Target: DNA-binding NarL/FixJ family response regulator from an unclassified Raoultella, MKVMIKHENQYFNKGIEILLRALYPKEQLVIKTVSRLEVNTLQSADIAILQLAPGDGFICNTKLMMHYPRLLVGVVNNKFRYSRLTHCMKDMLIIQSNEHIDSVARKINQSLRYNEKNKGGNVEDKCRNCQHYKLSNREEEIVKLIFDNLSVRQIAERLYISKKTVYSHKQTMKSKFNLQNNYELVQLLHSLNVK
Binder at the start: QKPLSYKDENRFEVFQEELQKFFPKNIGKGTTLDEIFKLSEKVFKVFFKIVKDKPKKGESDEEIQKELIKEMDKIFDKFDKKISKN

Every structure and every binding outcome described here is calculated by computer; none has been measured in an experiment.

## Position 12

What happens if a flat aromatic ring in the binder's helix 1 gives way to a smaller, branched side chain? The variant is Phe12Leu, and in the starting design Phe12 rests against the target's Lys14.

Result: no predicted change, so the running best remains the starting design. Leu12 has no steady contact with the target, yet the ranking holds. The likely inference is that this one contact with Lys14 contributes little by itself.

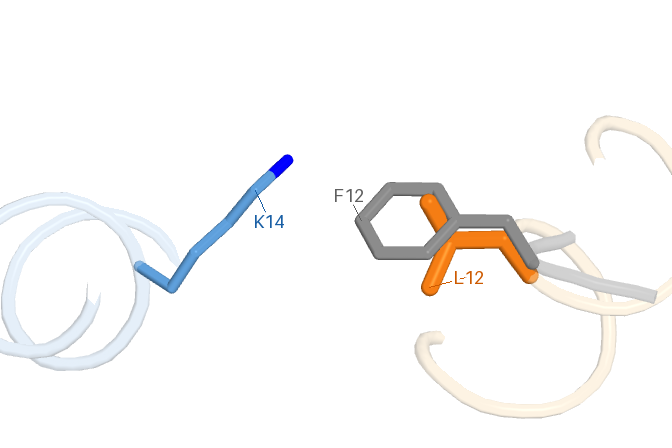
Phe12Leu beside the target's Lys14, with the old side chain in gray, the new one in orange and the target in blue. In every panel, a dashed line is a polar contact in that particular model; the text counts only contacts that most of the models share.

## Position 33

Can the first turn of the binder's helix 2 take a polar ring in place of a greasy side chain? The variant is Leu33His. Leu33 lies against the target's Ser97, and its backbone hydrogen-bonds with the backbone of Glu99.

Result: a large predicted loss, and the running best is unchanged. With His33 the model no longer settles on a trustworthy placement, so there are no new contacts to read. Since this is the only mutation, the loss belongs to it. Histidine is more polar than leucine, which probably suits this spot less well.

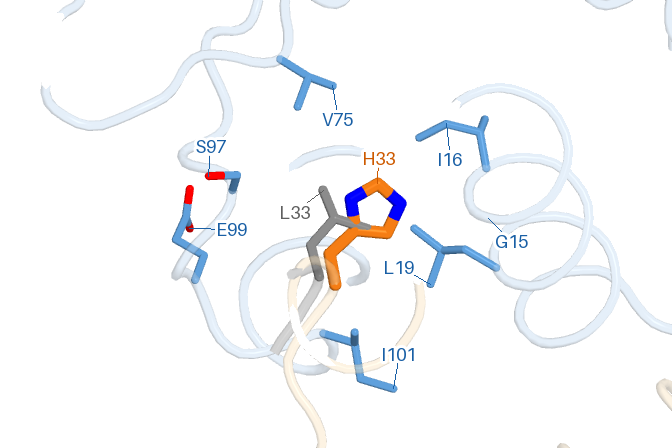
Leu33His laid onto the earlier design's pose, near the target's Gly15, Ile16, Leu19, Val75, Ser97, Glu99 and Ile101.

## Positions 12, 33 and 41

Would more polar character at three points help? The variant is Phe12Tyr/Leu33Asn/Glu41Lys. Phe12 and Leu33 have the contacts already described, while Glu41, in helix 2, lies against the target's Tyr11.

Result: a large predicted loss; the running best stays put. Again the binder has no dependable modelled position, so the fate of each contact is unknown. Asn33 is a plausible contributor, because it too puts a polar group where leucine sat, but three mutations arrive together and their effects can't be separated.

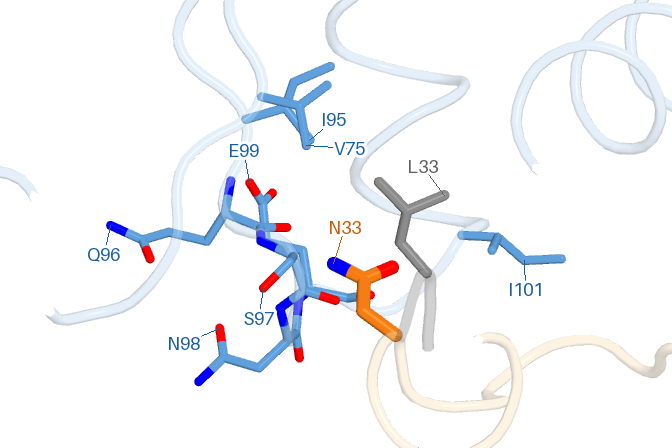
Leu33Asn laid onto the earlier design's pose, near the target's Val75, Ile95, Gln96, Ser97, Asn98, Glu99 and Ile101.

## Positions 19, 23, 33 and 41

What if two greasy side chains in helix 1 are reshaped while helix 2 changes as well? The variant is Leu19Met/Phe23Leu/Leu33Arg/Glu41Leu. Leu19 and Phe23 both touch the target's Ile18, and Phe23 also reaches Ala22.

Result: a large predicted loss, with nothing carried forward. The model finds no reliable placement for this binder either. Arg33 brings a positive charge to a position where histidine alone is already costly, so it may share the blame. The other three mutations can't be cleared or convicted.

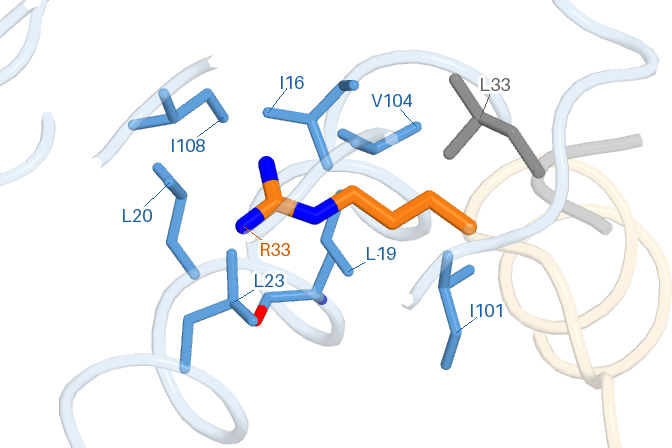
Leu33Arg laid onto the earlier design's pose, near the target's Ile16, Leu19, Leu20, Leu23, Ile101, Val104 and Ile108.

## Positions 16, 37 and 41

Can smaller side chains serve helix 2 while helix 1 gains a negative charge? The variant is Gln16Glu/Phe37Leu/Glu41Ala. Phe37 lies against the target's Phe12, Gly15 and Ile16; Gln16 only grazes Lys14 and Glu17.

Result: a predicted gain, and all three mutations enter the running best. Leu37 keeps its contact with the target's Phe12 but gives up Gly15 and Ile16. Ala41 still touches Tyr11, now without a charge, and Glu16 makes only slight contact with Gln10. Elsewhere, the backbone of the binder's Phe22 gains a hydrogen bond to Lys14, and Phe23 trades Ala22 for Glu17 and Arg21. The smaller side chains may let the helices settle differently, but the gain belongs to the set.

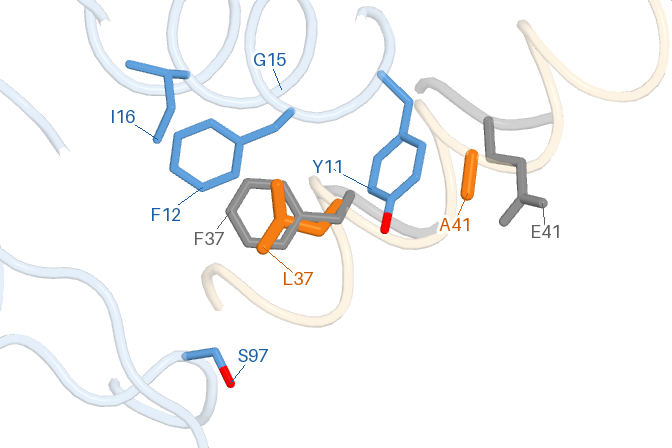
Phe37Leu and Glu41Ala near the target's Tyr11, Phe12, Gly15, Ile16 and Ser97.

## Positions 30, 36 and 44

Can a polar side chain do an aromatic ring's work beside a tyrosine? The variant is Gly30Asn/Ile36Leu/Phe44Gln. Phe44, in helix 2, covers the target's Gln10, Tyr11 and Lys14. Ile36 touches Gly15, Ile18 and Leu19, and the backbone of Gly30, in a loop, hydrogen-bonds to His100.

Result: a large predicted loss; the running best is kept. Gln44 does form a hydrogen bond to the backbone of Tyr11 and stays against Tyr11 and Lys14. Leu36, though, has only faint contact with Gly15 and Ile101, and Asn30 loses the bond to His100. Glu16 even gains a salt bridge with Lys14, which evidently doesn't compensate. Weaker greasy contact is a reasonable suspect, though no single mutation can be named.

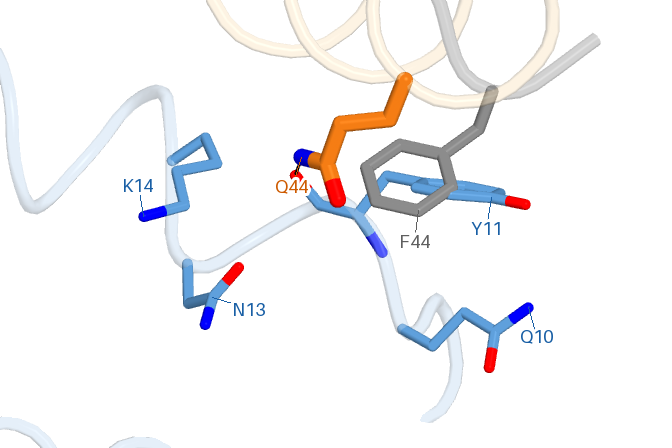
Phe44Gln near the target's Gln10, Tyr11, Asn13 and Lys14.

## Positions 41, 44 and 48

What do small hydroxyl groups and a trimmed ring do along helix 2? The variant is Ala41Ser/Phe44Tyr/Phe48Leu. Phe48 sits farther along the helix, just brushing the target's Gln10.

Result: a large predicted loss, so the running best doesn't move. Locally, little looks wrong: Ser41 and Tyr44 still touch Tyr11, and Leu48 now reaches it too. In helix 1, however, the backbone of Phe22 loses its hydrogen bond to Lys14, and Glu16 ends up close to the target's Glu17, where like charges should repel. That may hurt, but the contacts don't account for so large a drop.

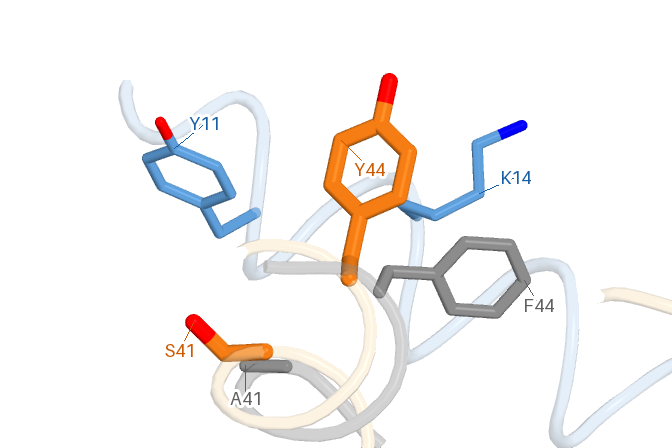
Phe44Tyr and Ala41Ser, with the old binder laid onto the new pose, near the target's Tyr11 and Lys14.

## Position 24

Does helix 1 need its proline? The variant is Pro24Ala. Pro24, near the end of the helix, rests against the target's Ile18.

Result: a predicted gain, and Ala24 joins the running best. Ala24 itself offers only a light touch on Ala22, but the whole binder shifts. Glu16 now forms a salt bridge with the target's Lys14 and lies against Ile18, while Phe12 regains its contact with Lys14. The backbone bond from Phe22 to Lys14 disappears. The new pairing of opposite charges may explain part of the gain.

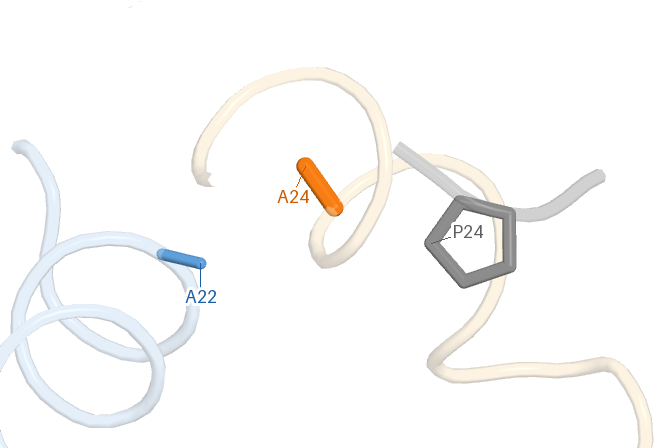
Pro24Ala, with the old binder laid onto the new pose, near the target's Ala22.

## Positions 30, 44, 45 and 48

How much ring and charge can be stripped from the end of helix 2? The variant is Gly30Ile/Phe44Met/Lys45Gln/Phe48Gln. In the shifted pose, Phe44 covers the target's Tyr11, Lys14 and Ile18, and both Lys45 and Phe48 lie against Tyr11.

Result: a large predicted loss, and all four mutations are dropped. Met44 keeps only Tyr11, Gln45 just skims it, and Gln48 has no steady contact. Ile30 gains Ile101 but gives up the backbone bond to His100. The helix loses much of its cover over Tyr11, a likely cause, though the four can't be told apart.

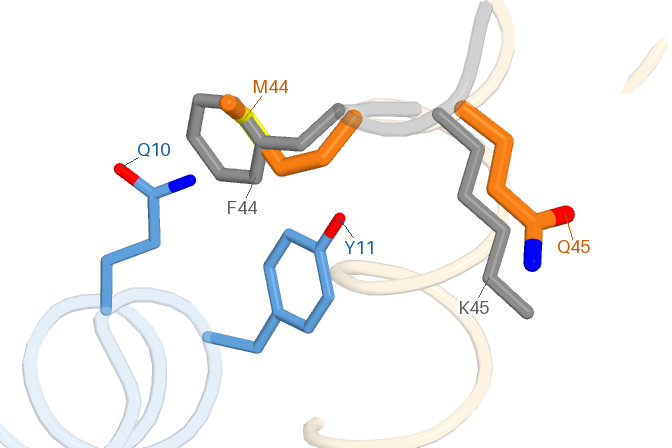
Phe44Met and Lys45Gln, with the old binder laid onto the new pose, near the target's Gln10 and Tyr11.

## Positions 27, 40, 67 and 77

Could a positive charge replace a greasy side chain in the loop after helix 1? The variant is Ile27Arg/Ser40Ala/Glu67Arg/Asp77Ala. Ile27 touches the target's Ala22, Leu23 and Ile101. Ser40 hydrogen-bonds to the backbone of Tyr11 and Gly15, while positions 67 and 77, in helix 3, have no steady contact.

Result: a predicted gain, and all four mutations are carried forward. Arg27 forms a salt bridge with the target's Asp102 and stays against Leu23; next to it, the backbone of Gly28 gains a hydrogen bond to Asp102. Ala40 gives up its hydrogen bonds, and positions 67 and 77 remain out of contact. The opposite charges at Arg27 and Asp102 offer the clearest reason, but the gain is shared among four mutations.

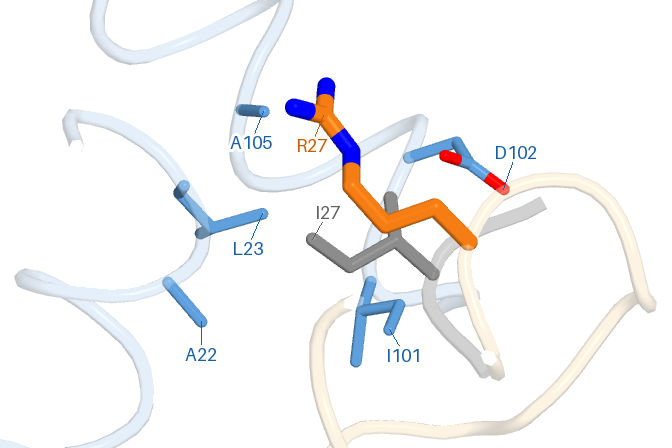
Ile27Arg near the target's Ala22, Leu23, Ile101, Asp102 and Ala105.

## Position 48

If a positive charge works in a loop, does it work beside a tyrosine? The variant is Phe48Lys, where Phe48 lies against the target's Tyr11.

Result: a predicted loss, and Phe48 stays in the running best. Lys48 still touches Tyr11, so contact alone isn't the whole story. Lysine has no ring and carries a charge, which probably makes it a poorer partner here. Helix 1 also suffers, as Glu16 loses its contact with Lys14 and Gln20 its contact with Ile18.

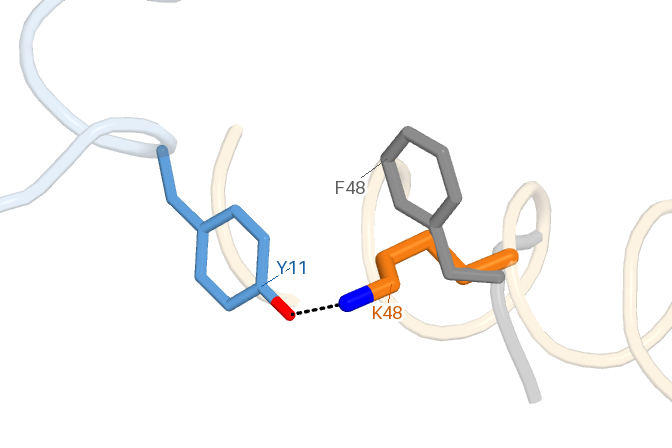
Phe48Lys near the target's Tyr11.

## Positions 12, 19, 23 and 45

Are greasy side chains in helix 1 interchangeable? The variant is Phe12His/Leu19Ile/Phe23Met/Lys45Ile. Phe23 now rests against the target's Ile18 and Leu19, and Leu19 against Ile18.

Result: a large predicted loss, leaving the running best as it was. Ile19 keeps Ile18, Met23 swaps Leu19 for Ala22, and Ile45 still meets Tyr11, while His12 only grazes Lys14. Gln20 loses both its touch on Ile18 and its hydrogen bond to the backbone of Arg21. Disturbed packing along helix 1 is the likely trouble, with no one mutation singled out.

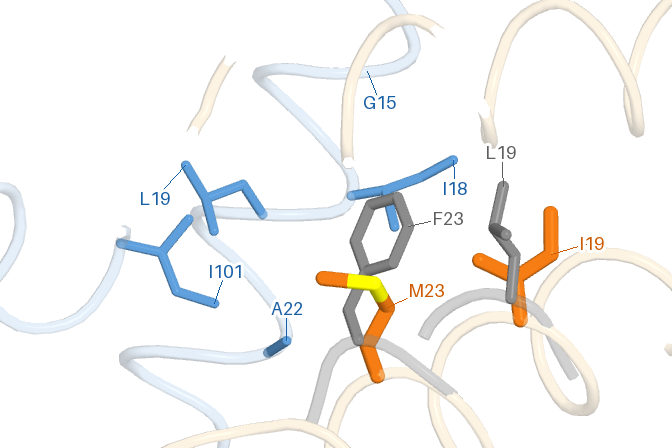
Phe23Met and Leu19Ile near the target's Gly15, Ile18, Leu19, Ala22 and Ile101.

## Positions 12, 19, 23 and 41

What if position 23 shrinks further while position 41 grows? The variant is Phe12His/Leu19Met/Phe23Val/Ala41Leu. Ala41 touches the target's Tyr11 and Phe12.

Result: a large predicted loss, with no mutation retained. Val23 reaches Ala22 but no longer Ile18 or Leu19, and His12 has no steady contact. Met19 holds on to Ile18, while Leu41 keeps Tyr11 and loses Phe12. Glu16 also drops its contacts with Lys14 and Ile18. Valine's smaller size may leave part of this greasy patch uncovered, but the other changes cloud the reading.

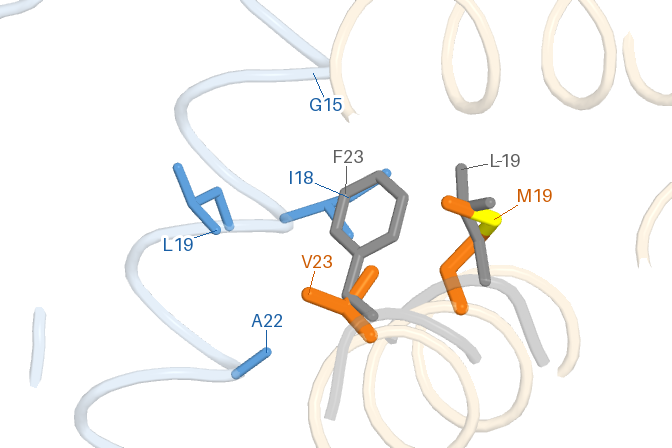
Phe23Val and Leu19Met near the target's Gly15, Ile18, Leu19 and Ala22.

## Positions 23, 34, 44 and 45

What remains if helix 2 loses a ring and reverses a charge? The variant is Phe23Leu/Asp34Gly/Phe44Gly/Lys45Glu. Asp34 pairs with the target's Ser97 through its backbone and also rests against it.

Result: a large predicted loss, and the running best persists. Gly34 keeps the backbone bond, but Gly44 and Glu45 have only slight contact with Tyr11, and Leu23 retains Ile18 without Leu19. Glycine has no side chain to cover Tyr11, Lys14 and Ile18, so Phe44Gly is a strong suspect, though not an isolated one.

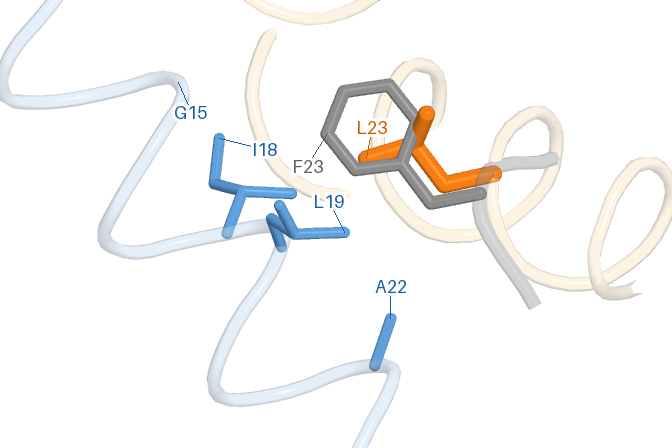
Phe23Leu near the target's Gly15, Ile18, Leu19 and Ala22.

## Position 45

Does it matter which positive side chain sits here? The variant is Lys45Arg, against the target's Tyr11.

Result: no predicted change, so Lys45 stays. Arg45 keeps both the contact with Tyr11 and the positive charge, which probably explains the even ranking.

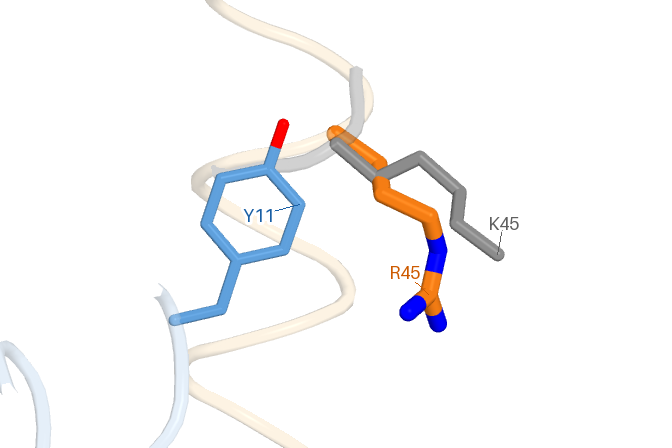
Lys45Arg near the target's Tyr11.

## Positions 11, 34 and 81

Is the side chain of Asp34 needed if its backbone does the bonding? The variant is Arg11Phe/Asp34Gly/Lys81Ala. Neither Arg11, in helix 1, nor Lys81, in helix 3, has steady contact with the target.

Result: a predicted loss, and the running best holds. Gly34 keeps the backbone bond with Ser97 but loses the side-chain contact, and Glu16 no longer lies against Lys14. Positions 11 and 81 still touch nothing steadily. The missing side chain at 34 may matter, but the test is not a clean one.

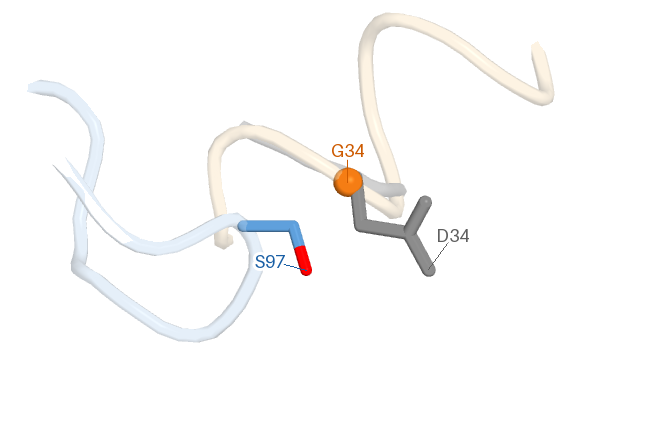
Asp34Gly near the target's Ser97.

## Positions 3, 12, 44 and 78

What happens when position 44 is emptied in different company? The variant is Pro3Lys/Phe12Gln/Phe44Gly/Lys78Asp. Positions 3 and 78 lie away from any steady contact.

Result: a large predicted loss, so none of the four is adopted. Gly44 is left with a trace of contact with Tyr11, Gln12 loses Lys14, and Gln20 loses its hydrogen bond to the backbone of Arg21. The missing bulk at 44 is again the most visible gap, though the credit for the loss stays shared.

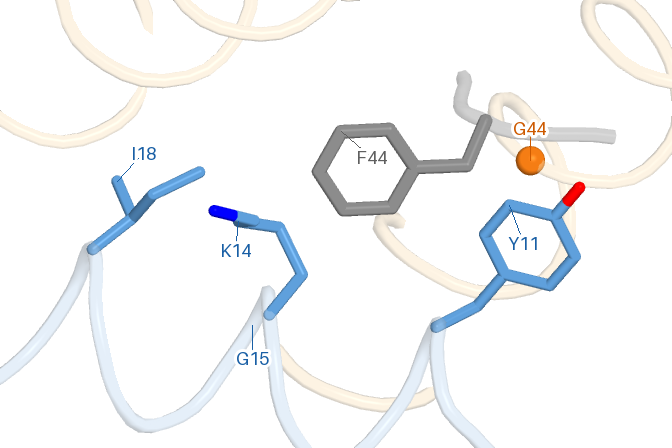
Phe44Gly near the target's Tyr11, Lys14, Gly15 and Ile18.

## The overall best

The overall best is the design carrying Gln16Glu/Pro24Ala/Ile27Arg/Phe37Leu/Ser40Ala/Glu41Ala/Glu67Arg/Asp77Ala, a large predicted gain over the start: QKPLSYKDENRFEVFEEELQKFFAKNRGKGTTLDEILKLAAKVFKVFFKIVKDKPKKGESDEEIQKRLIKEMDKIFAKFDKKISKN

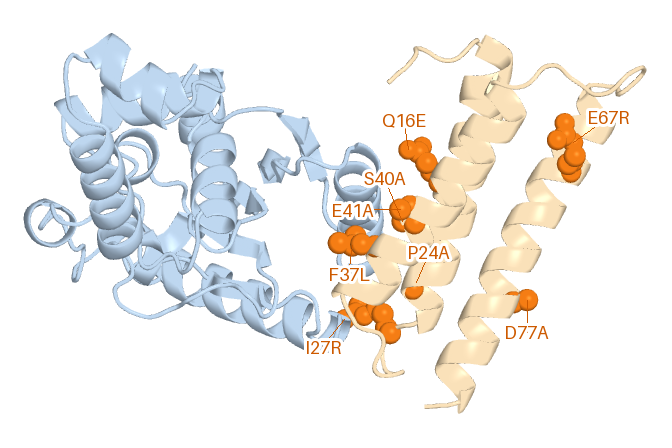
The whole final complex, target in pale blue and binder in pale orange, with side chains that differ from the start as orange spheres.

## What this target wants from a binder

The predictions favor a greasy side chain at position 33, beside the target's Ser97 and Glu99. Histidine alone is costly there, and asparagine and arginine appear only in losing combinations. In helix 2, they favor aromatic rings at 44 and 48 around Tyr11. Lysine at 48 loses by itself; every replacement at 44 loses, but always in company. Position 45 accepts lysine or arginine, while its neutral and negative replacements occur only in losing sets.

In helix 1, Leu19 and Phe23 cover the greasy patch around Ile18, and keeping them is the cautious choice, since their replacements are never tested alone. Phe12 is less critical: leucine there costs nothing in the starting design. Leucine at 37 and alanine at 41 belong to a winning set.

Charge seems to suit particular places: a negative side chain at 16 facing Lys14, and a positive one at 27 facing Asp102. Alanine at 24 is favored over proline. Asp34 is best kept, with some doubt. What the predictions advise against is polar groups at 33, lost bulk at 44, and the assumption that a surviving contact means a surviving interface.